The target was an SCP2 domain-containing protein from Streptosporangiaceae.

Target sequence: MGYELRVEREIPLGYTELARSLSAETSPEAAEAGFDLRGLREAGEVVVRFGDATHTIATWSTSACRLVGEPASDWQLAQLAVLSELVGGRLTGEDGEIYSIRDGILEQTGSASVLEFGKLEELLAAGPSSWSE

Starting minibinder sequence: MYNLVKKAHQARRARRRLLASGGSVSRKDFEEFSRFVFSTIEKLKKEGSESAAKLIPFLLSFYEEIKKLVQ

Structure prediction before any mutation:
């Protein structure tokens, strides 16, 4: 059993808006991020390249109107934070903690503390090396 | 460089797994969690950064919570 992070929004995210938000033609930020959708309109995956390989970072379900990821690396968590910003959402964990990017720093905000995890650029450069052995 | 992201994630995942056992935690599971918490704290003290220092009370709060559930 893993630990889910979810992209949450005040206004539910529909598939058409998701696809537009990720399109390179929509913004320089989307073009730089390089996310792509795979699968069906009703259910699919958000993927991104690192090197010569493509990696799934989140799943999409139209019935849930949500993007969900189970991070297994610093890189995936950082990618989820970028994805959440592109679609105008908040990235939250199962305990309710919030992940955000402030001045290029990935942060986790809980009920009593803010944890600065590190520079987004460095976390993204680390690549998809799994936390588990 | 000490991996704060990994350790914070591991702590949350471990805590939720222990809580999912219906509100009681075996002594063996608590001892494993305790070893994780305190070995991580020792490494965080060596790291010395402000962010590492902030993770210590977070881990201790999880430890105390789980300790209350030990059979």
């Amino acid at each position: 059993m893993g630990y889910e992070l979810r992209v949450e929004r005040e206004i539910p995210l529909g598939y058409t808006e998701l696809a537009r938000s990720l399109s390179a033609e929509t913004s320089p930020e989307a073009a730089e991020a390089g996310f792509d959708l795979r699968g069906l309109r009703e259910a699919g995956e958000v993927v991104v390249r690192f090197g010569d390989a493509t990696h799934t970072i989140a799943t999409w379900s139209t019935s849930a109107c949500r993007l969900v990821g189970e991070p297994a690396s610093d890189w995936q968590l950082a990618q989820l934070a970028v994805l959440s910003e592109l679609v105008g959402g908040r990235l939250t964990g199962e305990d309710g903690e919030i992940y955000s990017i402030r001045d290029g720093i990935l942060e986790q905000t809980g009920s009593a503390s803010v944890l600065e995890f590190g520079k987004l650029e460095e976390l993204l450069a680390a690549g998809p090396s799994s936390w588990s052995e | 460089m000490y991996n704060l992201v990994k350790k914070a994630h591991q702590a949350r995942r471990a805590r939720r797994r222990l809580l999912a056992s219906g509100g009681s935690v075996s002594r063996k599971d608590f001892e494993e969690f305790s070893r994780f918490v305190f070995s991580t704290i020792e490494k965080l003290k060596k790291e010395g950064s402000e962010s590492a220092a902030k993770l210590i009370p977070f881990l201790l709060s999880f430890y105390e919570e789980i300790k209350k559930l030990v059979q």

All structures and outcomes here were computed rather than measured, and real binding may differ.

The first mutant changed the binder's N to Y at position 3 and L to Y at position 55. Loop residue N3 had hydrogen-bonded to target D74, while L55, in helix 3, lay against target L115. My read of the prediction was a large loss in affinity. No reliable pose emerged, perhaps because one or both rings were too bulky. The starting sequence remained the working design.

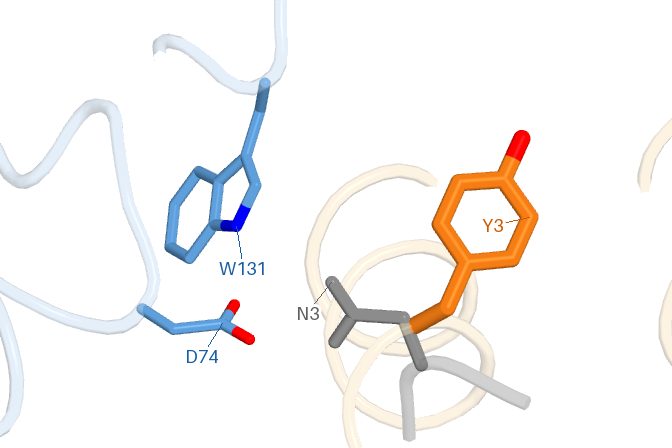
N to Y at position 3, overlaid near target D74 and W131, with the old side chain gray, the new orange and target residues blue. In every panel, a dashed line is a polar contact in that particular model; the description keeps to bonds found in a majority of the models.

Next came V to Y at position 5 and S to Y at position 51. In helix 1, V5 had nestled against target D74, F117 and W131; in helix 3, S51 grazed target E116. What the pair did to predicted binding was weaken it severely. The binder's placement became uncertain, possibly because tyrosine overfilled valine's space.

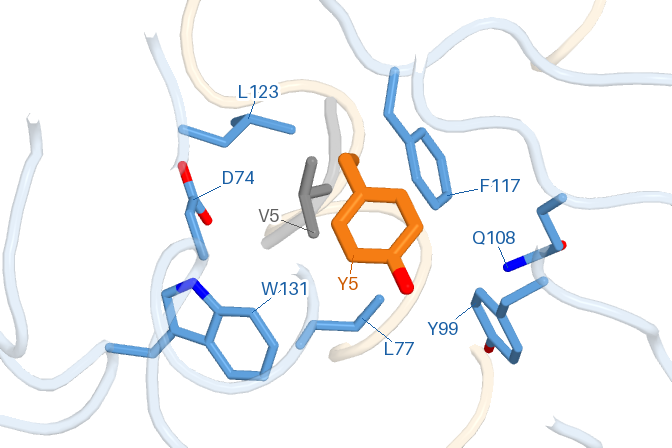
V to Y at position 5, overlaid among target D74, F117 and W131.

The change of E to K at position 50 reversed a helix 3 charge that had no lasting target contact. The computed call was much weaker binding than the working design's. No dependable pose remained, a result the contacts did not explain.

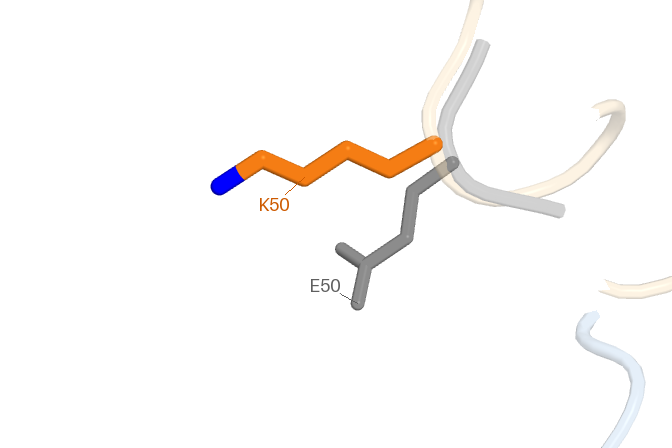
E to K at position 50, overlaid on the earlier pose with no target residue nearby.

Another mutant combined V to E at position 5, A to W at position 8 and R to W at position 17, all in helix 1. V5 and A8 had shared target F117, while R17 had no regular partner. It was modelled as a badly compromised binder, with no clear placement. Burying a carboxylate beside target D74, or forcing tryptophan into alanine's space, could have been responsible.

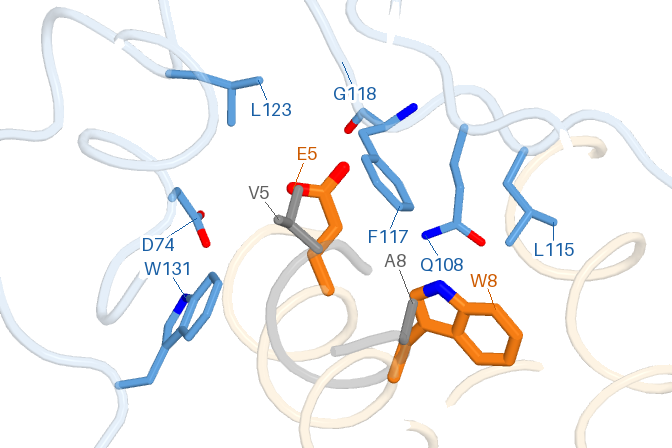
V to E at position 5 and A to W at position 8, overlaid near target D74 and F117.

K to F at position 6 came with R to Y at position 13. K6 had leaned on target W131 and hydrogen-bonded to its backbone; R13 lay against target Y3 and bonded to the backbone of target M1. The predicted verdict was strongly unfavorable. The pose was unreliable, perhaps because the rings could not reproduce those bonds.

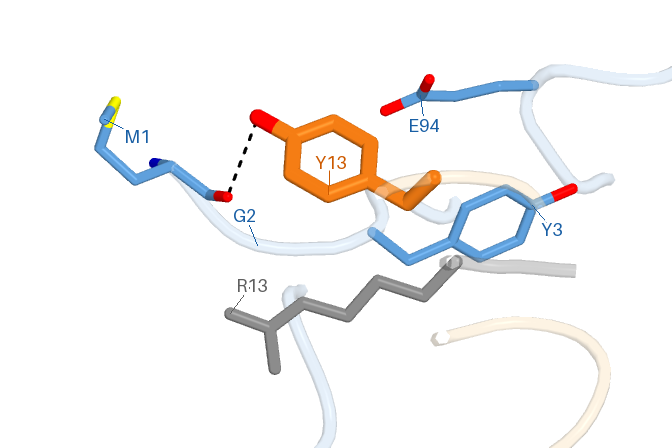
R to Y at position 13, near target M1, G2 and Y3.

A further mutant changed R to K at positions 12 and 13. Both arginines had touched target Y3, and R12 also formed salt bridges with target D95 and E97 and a hydrogen bond with target Q108. I read the prediction as a steep drop in affinity. No convincing pose survived, suggesting that charge alone could not replace arginine's flat, hydrogen-bonding guanidinium group at one or both sites.

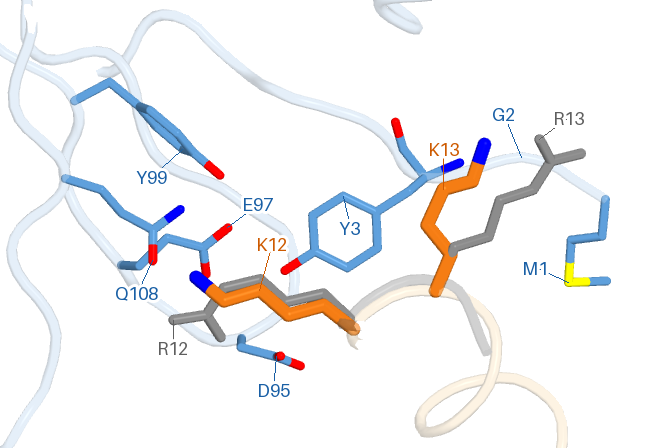
R to K at positions 12 and 13, overlaid near target Y3, D95 and E97.

K to M at position 54 altered a helix 3 residue that brushed target V114 and L115. Its expected effect was to weaken binding greatly. Methionine kept those light contacts, while binder R13 lost its hydrogen bond to the backbone of target M1. The local contacts offered no explanation for so large a drop.

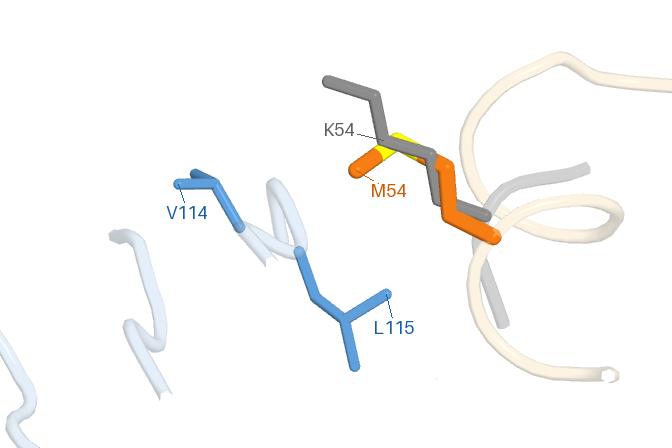
K to M at position 54, beside target V114 and L115.

R to M at position 16 replaced a helix 1 arginine that rested on target Y3 and formed salt bridges with target E94 and D95. The computed call was sharply weakened binding. The pose became uncertain, probably because neutral methionine could not pair with those acids.

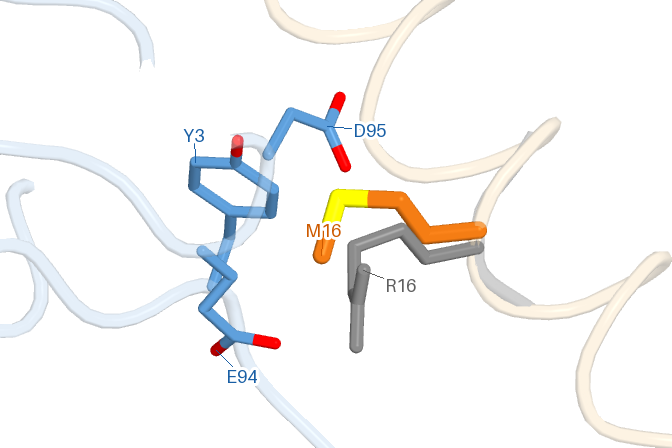
R to M at position 16, overlaid near target Y3, E94 and D95.

The next mutant joined N to S at position 3, A to R at position 14 and K to M at position 54. N3 had bonded to target D74, A14 in helix 1 had no steady partner, and K54 skimmed target V114 and L115. It behaved in the model as an improved binder and became the working design. S3 kept the hydrogen bond, R14 found no partner, M54 kept the glancing contacts, and binder V5 newly reached target L77. Helix 1 may have settled more snugly, but no single change could be credited, and M54 alone had scored poorly.

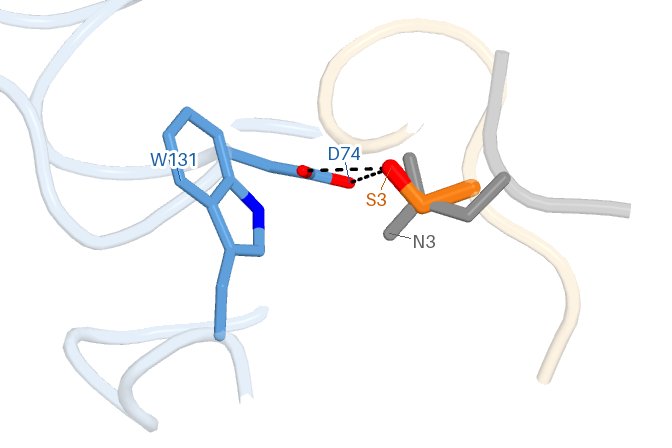
N to S at position 3, beside target D74 and W131.

Onto that design went M to R at position 1, in the opening loop, and I to L at position 66, in helix 3. Neither old residue had consistently touched the target. The predicted verdict was favorable, and both changes were carried forward. Neither new residue engaged the target, leaving the gain unexplained by contacts.

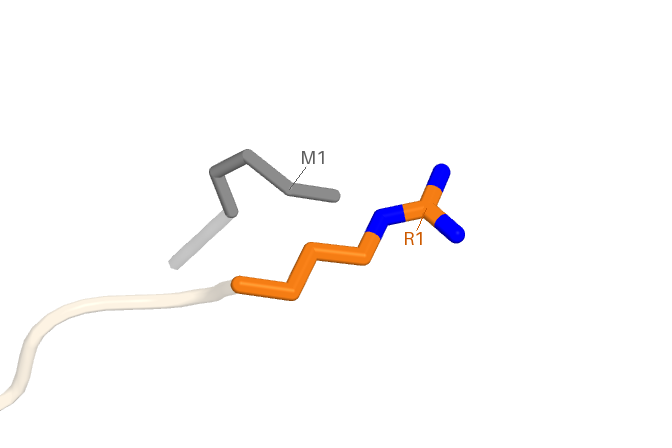
M to R at binder position 1, with no target residue nearby.

R to F at position 12 was paired with R to K at position 13. R12 had engaged target Y3, D95, E97 and Q108; R13 now lay against target G2 and Y3 and formed a salt bridge with target E133. My read was a large predicted loss in affinity. No trustworthy pose emerged, plausibly because phenylalanine offered a flat surface without arginine's charge or hydrogen bonds, though the lysine may have contributed.

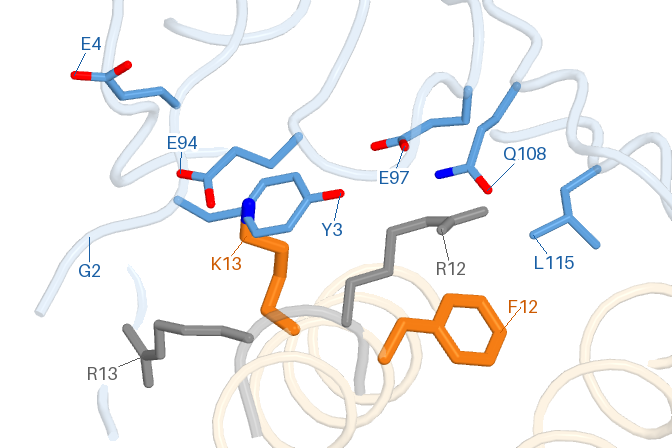
R to F at position 12 and R to K at position 13, overlaid near target Y3, E97 and Q108.

Then came Q to M at position 10, R to E at position 13 and R to A at position 15. Q10 had grazed target S132 and E133, while R13 and R15 formed salt bridges with target E133 and D95, respectively. Together the changes greatly weakened modelled binding. The placement was unresolved, perhaps because helix 1 had shed positive charge opposite an acidic surface.

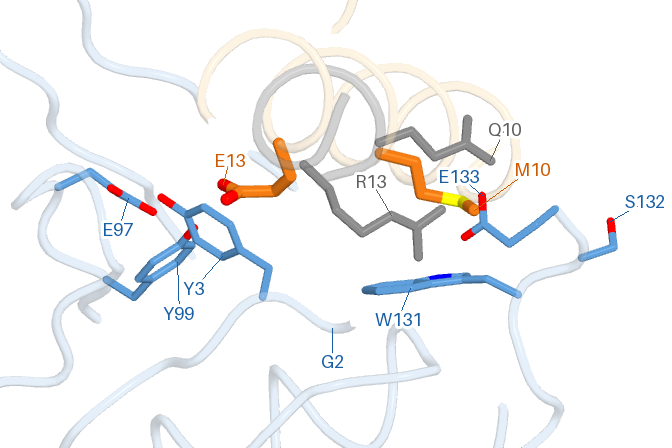
Q to M at position 10 and R to E at position 13, overlaid near target Y3, S132 and E133.

Y to V at position 2 replaced a loop residue with no persistent target contact. The computed call was improved binding, and this mutant became the working design. Valine made no steady contact either, so the interface gave no direct reason.

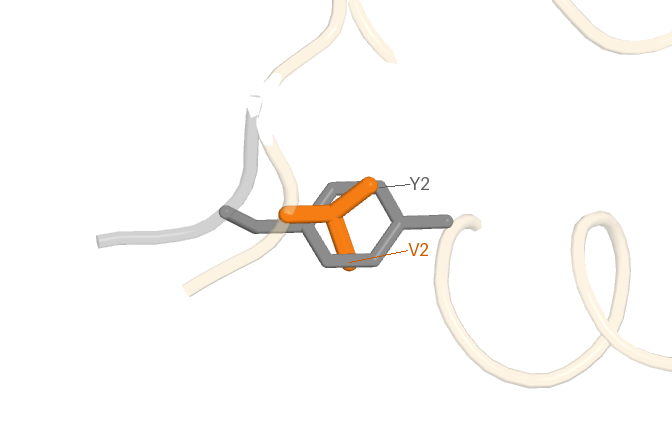
Y to V at position 2, with no target residue nearby.

Another mutant carried S to A at position 3, A to V at position 8 and R to K at position 13. S3 had bonded to target D74, A8 touched target F117, and R13 rested on target G2 and Y3. It was predicted to be a severely compromised binder, without a settled pose. The missing hydroxyl, crowding at position 8 or the lost guanidinium could each have mattered.

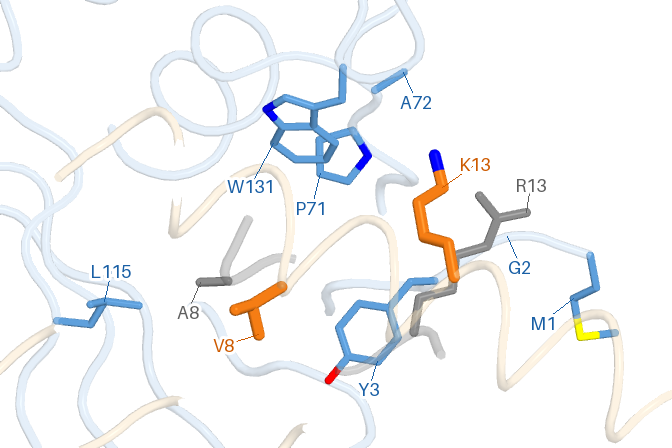
A to V at position 8 and R to K at position 13, with target G2, Y3 and L115.

V to W at position 5, R to W at position 16 and L to V at position 55 were tried together. V5 had sat among target D74, L77, F117, L123 and W131, R16 engaged target Y3, E94 and D95, and L55 met target L115. The modelled verdict was heavily unfavorable. New contacts could not be assigned reliably; an overfilled pocket and lost salt bridges were plausible causes.

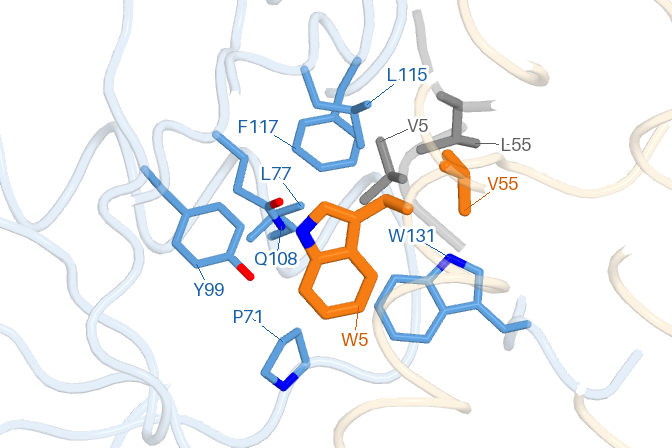
V to W at position 5 and L to V at position 55, near target L115, F117 and W131.

R to E at position 12 came with R to K at position 16 and F to M at position 58. Between them the arginines had paired with target E94, D95 and E97, while F58 in helix 3 leaned on target L115. I read the prediction as a major loss in affinity. No firm pose emerged, and repulsion between the new glutamate and the target's acids was one likely contributor.

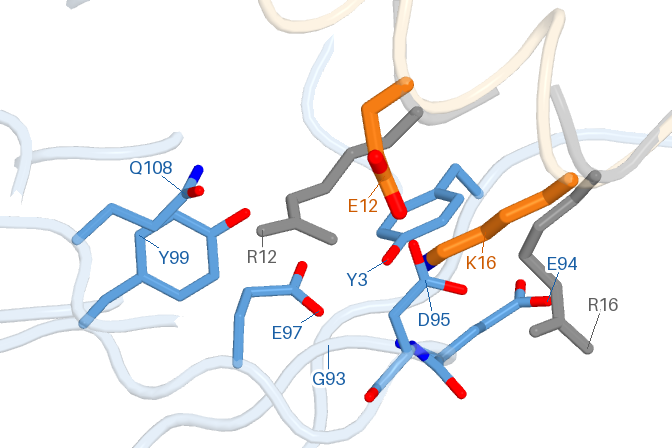
R to E at position 12 and R to K at position 16, overlaid near target E94, D95 and E97.

Q to S at position 10 shortened a helix 1 side chain that by now hydrogen-bonded to the backbone of target S132. Its predicted effect was to weaken binding, though less drastically than the earlier losses. Serine made no lasting contact, probably for lack of reach, and binder K6 also lost a hydrogen bond to target S132.

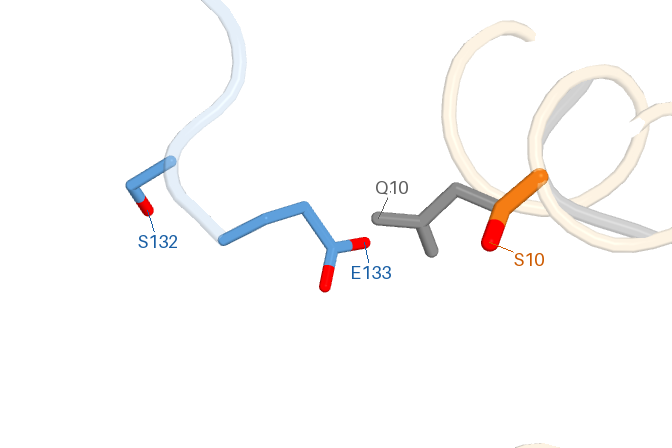
Q to S at position 10, near target S132 and E133.

The best design overall was the working design carrying R1, V2, S3, R14, M54 and L66. It had a confidently modelled interface and was predicted to bind far better than the start.

Final sequence: RVSLVKKAHQARRRRRRLLASGGSVSRKDFEEFSRFVFSTIEKLKKEGSESAAMLIPFLLSFYEELKKLVQ

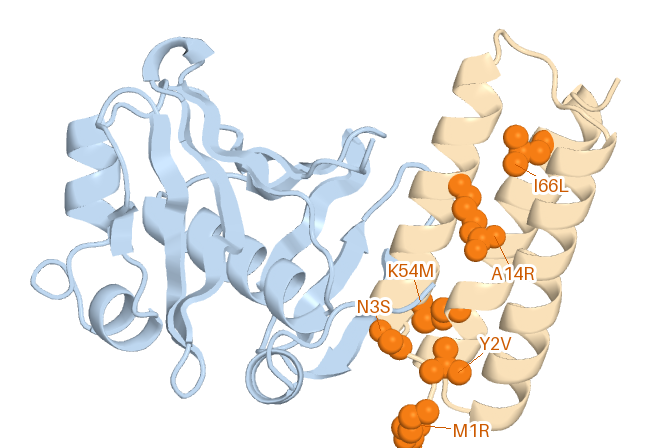
The final complex, with the target pale blue, the binder pale orange and side chains that differ from the start as orange spheres.

The predictions favored an interface carried by helix 1, with binder arginines at positions 12, 13, 15 and 16 facing target Y3 and the acidic E94, D95 and E97. Only R16 was tested alone. They also favored compact nonpolar side chains, V5 in the largely hydrophobic pocket around target F117 and W131, and A8 against F117. Binder H9, never varied, lay against target Y3, P71 and W131. Hydrogen bonds ran from binder S3 to target D74 and from binder K6 and Q10 to target S132, while the binder's hydrophobic L55 and F58 covered target L115.

The predictions disfavored mutants with bulk or charge at position 5, larger residues at position 8, serine at position 10, or replacements for the interface arginines, even lysine, although most of that evidence came from combined changes. Positions without target contacts moved predicted binding in both directions, so they could not be assumed free to vary.